Engineer: The target is an ABM domain-containing protein, with this sequence: MFVRIVKMSFEPSKIDIFLKNFNNSKEKIRNTSGCRLLELYRDKNEPSIFFTYSYWESERDLENYRNSDLFKSVWAKTKVLFNDKPVAWSVDKVDSLP

The starting minibinder has this sequence: MKKSITIEPKGENEFYVKLEFGKLSEEKVVKVLMEIYKDYTDPEAAFMKLKDNNVIEIFVNLPAEEVLKVVERFLRLLKAQ

A model of the two together, with the target as the first chain:
């Protein structure tokens, strides 16, 4: 299991559009094979900056999702709302404290 | 109406492209971008934005030949609108 983090920066006037789109797709994404968690975060200081934080059982599962019609549609609708280039990381959990 | 295309290398497989037009419809541009983005899903591979309703800025981390394909496809799809 590993973590996928995606940083997104939105045009301020497009944030409500993004939130609506995410709300409409979040359950389909969460129910994708191999997805174990999906969370949306907003930066406390820069309100136009958001992060998705998700758990995937394997890199194959994430790759299958990223090649799906669901992902292609959701990402295309989201990317047009950005005011800056997104950044993404796939990371292993090195340590975890409850 | 003057139209121009500028392509600036920024590093290995990294380019900035500026397309200047007369006034563009944001709705038409968004439709074209959504279609292109279905094929460029890597977060940093291609990012495009409309500026001041007449300029498209394109930031790409792609080989030069692929950058030219992106630009040509954008122009073709925009014309078809």
């Amino acid at each position: 299991m590993f973590v996928r983090i995606v940083k997104m920066s939105f045009e301020p006037s497009k944030i409500d559009i993004f939130l609506k789109n995410f709300n409409n797709s979040k359950e389909k994404i969460r129910n994708t094979s191999g997805c174990r968690l999906l969370e949306l975060y907003r930066d406390k200081n820069e309100p136009s900056i958001f992060f998705t934080y998700s758990y995937w059982e394997s890199e194959r599962d994430l790759e299958n999702y990223r090649n799906s019609d669901l992902f292609k549609s959701v990402w295309a609708k989201t990317k047009v709302l950005f005011n800056d280039k997104p950044v993404a990381w796939s990371v292993d959990k090195v340590d975890s404290l409850p | 109406m003057k139209k121009s295309i500028t392509i600036e290398p920024k590093g290995e497989n990294e380019f900035y492209v500026k397309l200047e037009f007369g006034k563009l419809s944001e709705e038409k541009v968004v439709k074209v971008l959504m279609e292109i983005y279905k094929d460029y899903t890597d977060p940093e591979a291609a990012f495009m934005k409309l500026k001041d309703n007449n300029v498209i800025e394109i930031f790409v981390n792609l080989p030069a030949e692929e950058v030219l394909k992106v630009v040509e496809r954008f122009l073709r799809l925009l014309k078809a609108q």

Analyst: Every structure here is computed, and every statement about binding comes from a prediction of the interface, not a measurement.

Engineer: What happens with T41I in a binder loop, together with A46D in strand 3?

Analyst: This mutant is a much poorer predicted binder than its parent, the starting design, and has no reliable placement on the target. In the parent, Thr41 makes backbone hydrogen bonds with the target's Arg66 and Trp75 and rests against Phe71 and Trp75. The binder's Ala46 makes a backbone hydrogen bond with target Lys79. Either substitution could disturb this arrangement, and their effects cannot be separated.

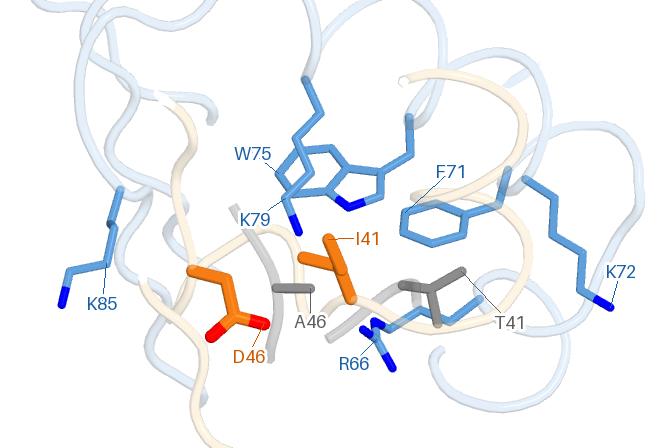
T41I and A46D laid onto the parent's pose, with old side chains gray, new ones orange, and target residues including Arg66, Trp75 and Lys79 blue. Here and below, any dashes link polar atoms that lie close in one sampled model; the discussion ignores those that don't recur across predictions.

Engineer: What about F47H, in the binder's strand 3?

Analyst: It is a far poorer predicted binder. The parent's Phe47 lies against a target loop, touching Phe82, Asn83, Asp84 and Lys85, while the mutant has no dependable bound position. Histidine keeps a flat ring but is smaller and more polar, so it probably covers that loop less well.

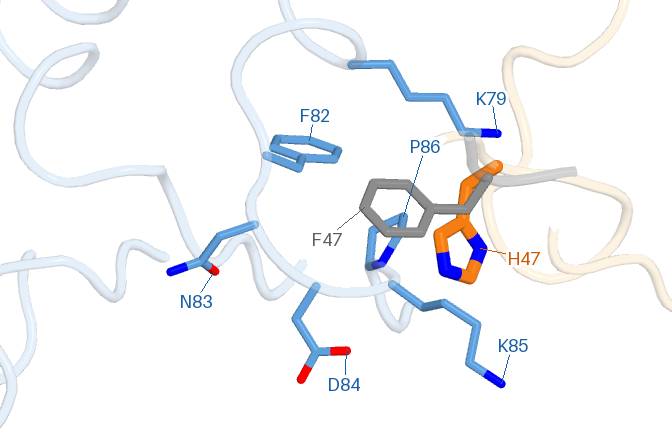
F47H laid onto the parent's pose, beside target Lys79 and Phe82 through Pro86.

Engineer: And F47Y at the same position?

Analyst: That gives a poorer predicted binder, though the drop is smaller than with histidine. Tyrosine retains the six-membered ring that meets the target loop, yet its docking is uncertain too. The added hydroxyl may be hard to accommodate there.

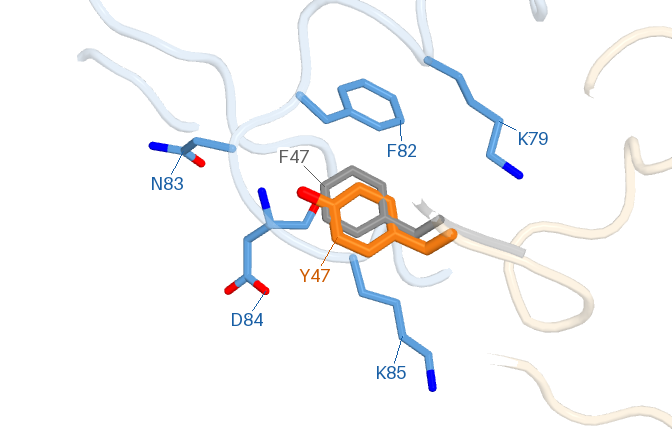
F47Y with target Lys79 and Phe82 through Lys85.

Engineer: How does D42M, in the binder's loop, compare?

Analyst: The mutant is a much poorer predicted binder. Asp42 in the parent forms a salt bridge with Arg66 on a target helix. Uncharged methionine cannot do that, and no convincing complex emerges, which suggests that the charge pair helps hold the loop in place.

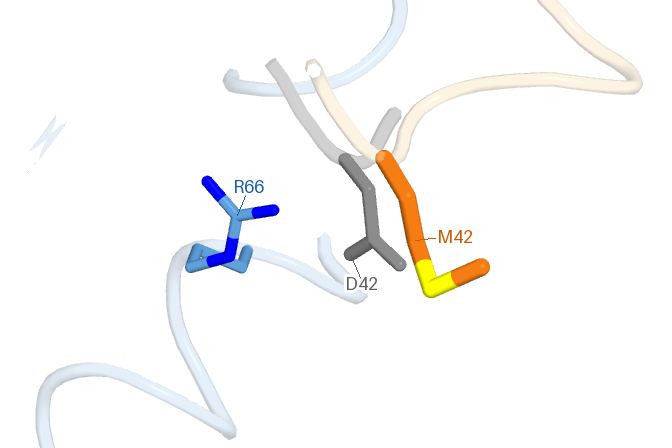
D42M with target Arg66.

Engineer: What comes of pairing M34Q in the binder's helix 1 with P43K in its loop?

Analyst: Together they make a poorer predicted binder, with no clear docking position. The parent's Met34 nestles against target Ala76, Lys77 and Val80, and its Pro43 against target Pro86 and Ala88. Glutamine makes a greasy contact polar, while lysine replaces a rigid ring with a flexible, charged chain. Either or both could be responsible.

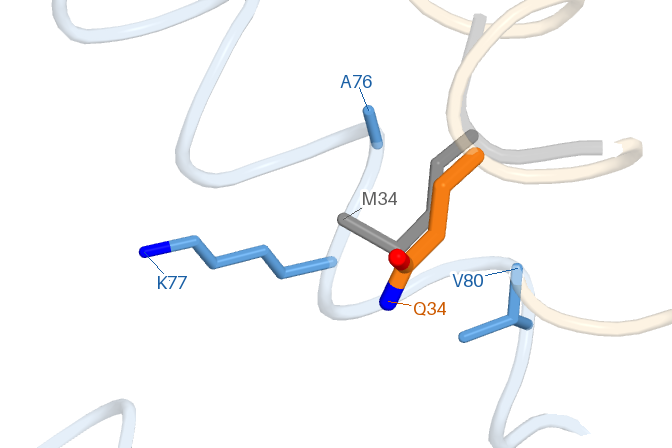
M34Q with target Ala76, Lys77 and Val80.

Engineer: What about D42E in the loop, with F59Y in strand 4?

Analyst: This is a better predicted binder, and it becomes the parent. The binder's Glu42 keeps the salt bridge to target Arg66, and its Tyr59 leans on target Lys85 as phenylalanine did. Binder Pro43 gains a backbone hydrogen bond with target Lys79, while binder Thr41 loses its packing against target Trp75. The longer acid may let the loop settle differently, but neither substitution can be credited alone.

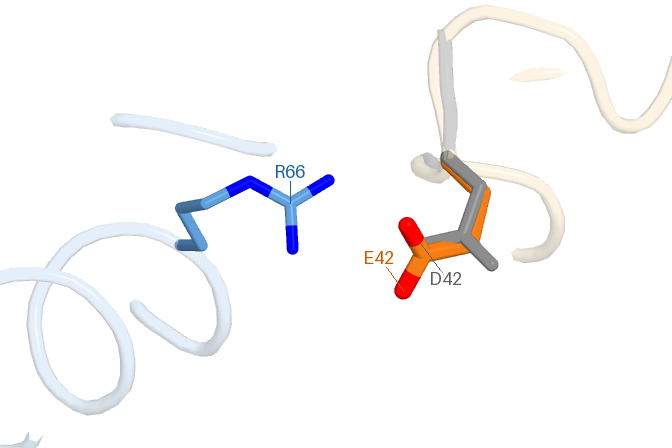
D42E with target Arg66.

Engineer: How does K18R, in the binder's strand 2, fare?

Analyst: It is about as good a predicted binder as the parent, and is not carried forward. Neither lysine nor arginine makes a lasting contact with the target here, so exchanging one positive side chain for another plausibly goes unfelt at the interface.

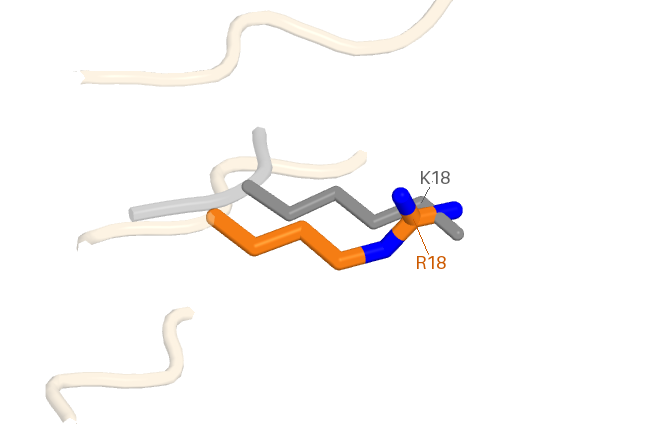
K18R, with no target residue close enough to be drawn.

Engineer: And Y37A, in helix 1?

Analyst: A much poorer predicted binder results. The parent's Tyr37 spreads across Ala76, Lys79 and Val80 on a target helix. Alanine leaves only a methyl group, probably too little to cover that surface, and the mutant cannot be placed with confidence.

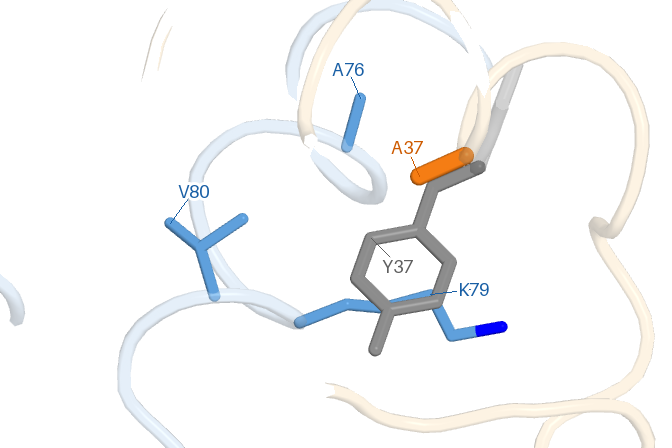
Y37A with target Ala76, Lys79 and Val80.

Engineer: What does V30F do, on the same helix?

Analyst: It makes neither a better nor a poorer predicted binder to any clear degree, so the parent keeps Val30. Valine touches target Val80, and phenylalanine holds that contact while also reaching target Lys14. There seems to be room for a larger side chain, but the added contact brings no evident benefit.

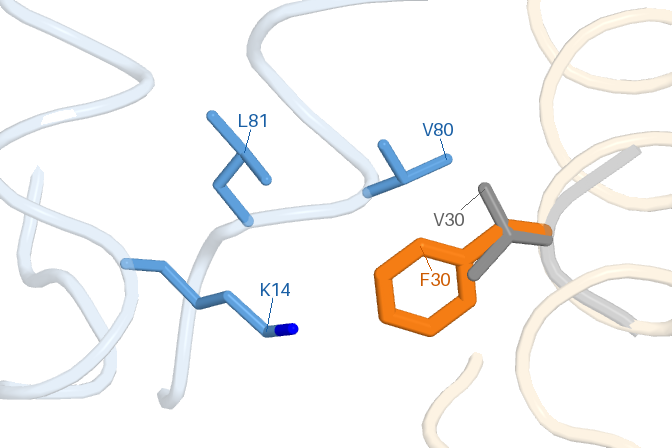
V30F with target Lys14, Val80 and Leu81.

Engineer: What happens when Y37D and F47N come together?

Analyst: The pair gives a far poorer predicted binder that lacks a trustworthy bound arrangement. The binder loses the ring that covers target Ala76, Lys79 and Val80, and also the one along the target's Phe82 to Lys85 loop. Short polar side chains are unlikely to replace that packing, though this mutant does not show how much each substitution costs.

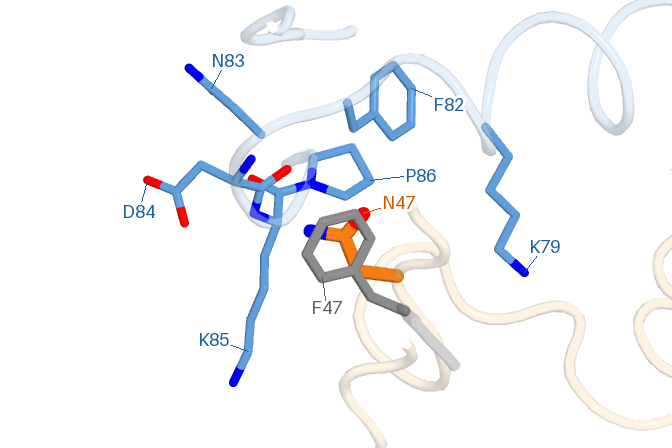
F47N with target Lys79 and Phe82 through Pro86.

Engineer: And Y37K, combined with Y40V in the binder's loop?

Analyst: This too is a much poorer predicted binder, and its position on the target is unresolved. The parent's Tyr40 only grazes target Trp75 and Lys79, whereas its Tyr37 sits firmly against the target helix. Lysine at 37 would remove that ring and bring a positive charge near target Lys79. That is a plausible cause, but Y40V may contribute too.

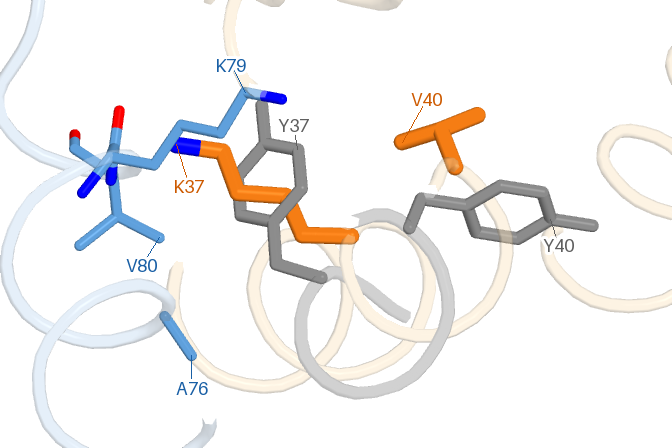
Y37K and Y40V laid onto the parent's pose, with target Ala76, Lys79 and Val80.

Engineer: How does F47I compare with the parent?

Analyst: It is a far poorer predicted binder. Where phenylalanine lines the target loop, isoleucine yields no well-defined complex. Being hydrophobic is apparently not enough, and a branched aliphatic chain probably cannot supply the reach and flat face of the ring.

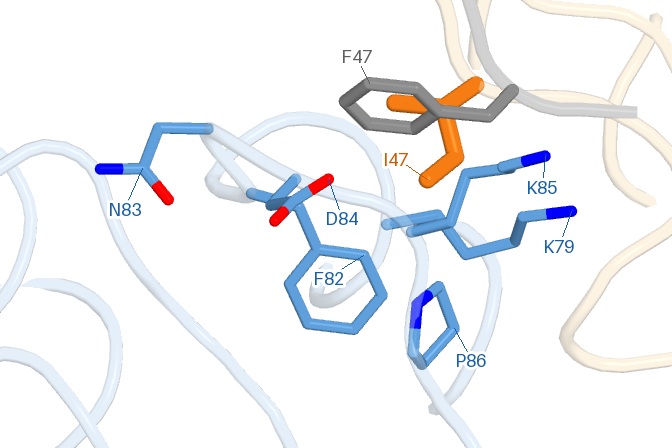
F47I with target Lys79 and Phe82 through Pro86.

Engineer: What about P43D, in the binder's loop?

Analyst: That mutant is a much poorer predicted binder, with no reliable docking. The parent's Pro43 fits against target Pro86 and Ala88 and makes a backbone hydrogen bond with target Lys79. Proline restricts the backbone and offers a nonpolar ring, so aspartate may both loosen the loop and put a charge against a nonpolar patch.

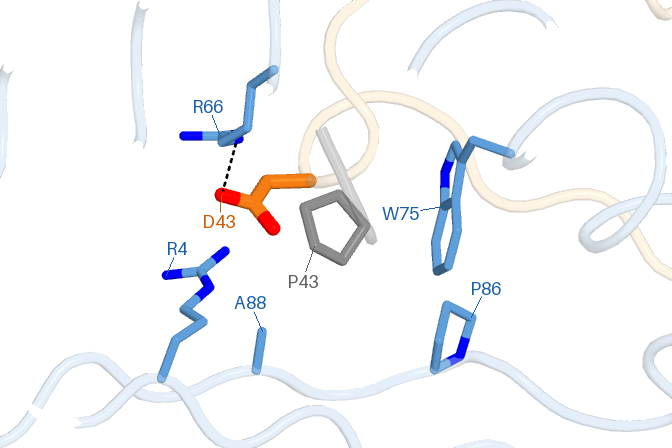
P43D with target Arg4, Arg66, Trp75, Pro86 and Ala88.

Engineer: What is the effect of L33M, in helix 1?

Analyst: It is a better predicted binder and takes over as the parent, keeping D42E and F59Y. Methionine only brushes target Val80, just as leucine did, so the contacts at this position do not explain the gain. Further along the helix, binder Lys38 now touches target Ala76, which might reflect a small adjustment in how the helix sits.

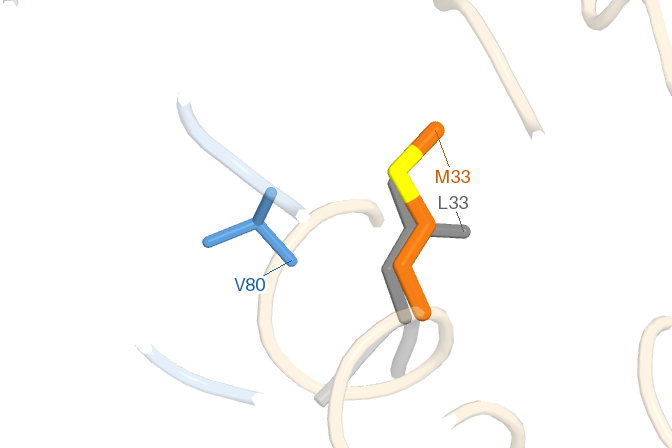
L33M with target Val80.

Engineer: And F47S, on that parent?

Analyst: Serine makes it a much poorer predicted binder, without a credible bound position. Its small polar side chain would leave bare most of the target loop surface that phenylalanine covers. Like the other substitutions here, it points to a need for a large, flat, nonpolar group.

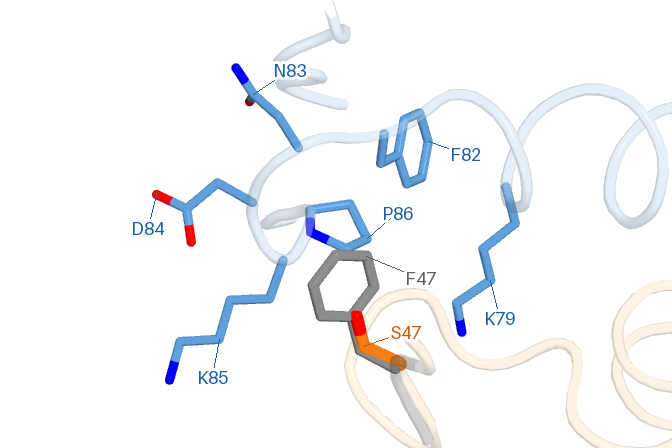
F47S with target Lys79 and Phe82 through Pro86.

Engineer: How does A46V, in strand 3, turn out?

Analyst: The mutant is a better predicted binder, and the substitution is kept. Valine preserves alanine's backbone hydrogen bond with target Lys79, while contacts shift in the binder's neighboring loop. Binder Thr41 now meets target Lys72 but loses its backbone hydrogen bonds with Arg66 and Trp75. Binder Pro43 trades contact with target Pro86 for Trp75, and binder Glu42 comes near the like-charged target Glu63.

These mixed changes offer no clear explanation. Valine generally suits strands better than alanine or aspartate does, so it may steady strand 3.

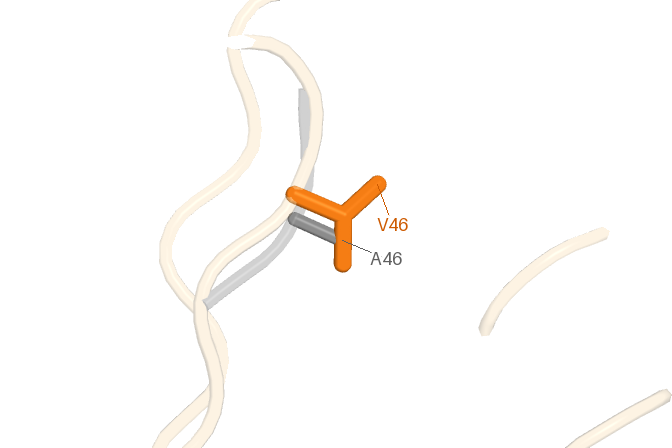
A46V, with no target residue close enough to be drawn.

Engineer: Which design is the best overall?

Analyst: The one carrying L33M, D42E, A46V and F59Y. It is a much better predicted binder than the start, and its interface is modelled with confidence.

Its sequence is: MKKSITIEPKGENEFYVKLEFGKLSEEKVVKVMMEIYKDYTEPEAVFMKLKDNNVIEIYVNLPAEEVLKVVERFLRLLKAQ

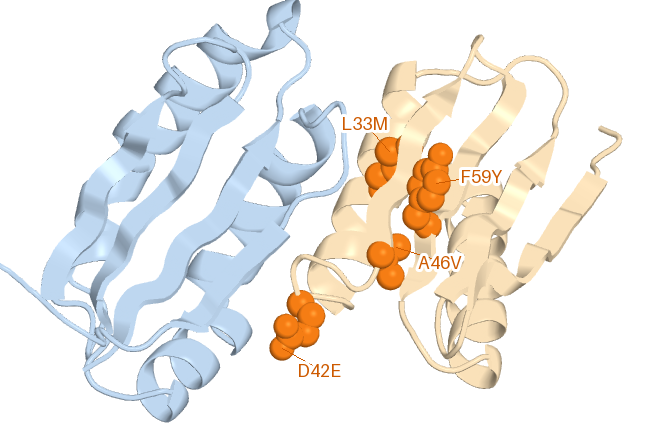
The whole final complex, with the target pale blue, the binder pale orange, and side chains that differ from the start as orange spheres.

Engineer: What does this target want from a binder?

Analyst: The predictions favor two aromatic anchors on the binder. Phe47 lies along the target loop at Phe82, Asp84 and Lys85, and every replacement tried does worse, with tyrosine costing least. The binder's Tyr37 covers target Ala76, Lys79 and Val80, while its nonpolar Met34 and Val30 meet the same target helix.

Between the anchors, the predictions favor an acid at binder position 42 to pair with target Arg66, and proline at 43 against target Trp75 and Ala88. Binder positions 43 and 46 both make backbone hydrogen bonds with target Lys79. Valine is preferred at 46 and methionine at 33, though neither adds a contact of its own. The binder's Glu42 and Tyr59, the latter against target Lys85, are supported only as a pair.

The substitutions to avoid, on these predictions, are those that remove the ring at 37, replace phenylalanine at 47, take the negative charge from 42 or put a charged residue at 43. T41I, A46D, M34Q and Y40V appear only in poorer double mutants, so their individual costs remain uncertain.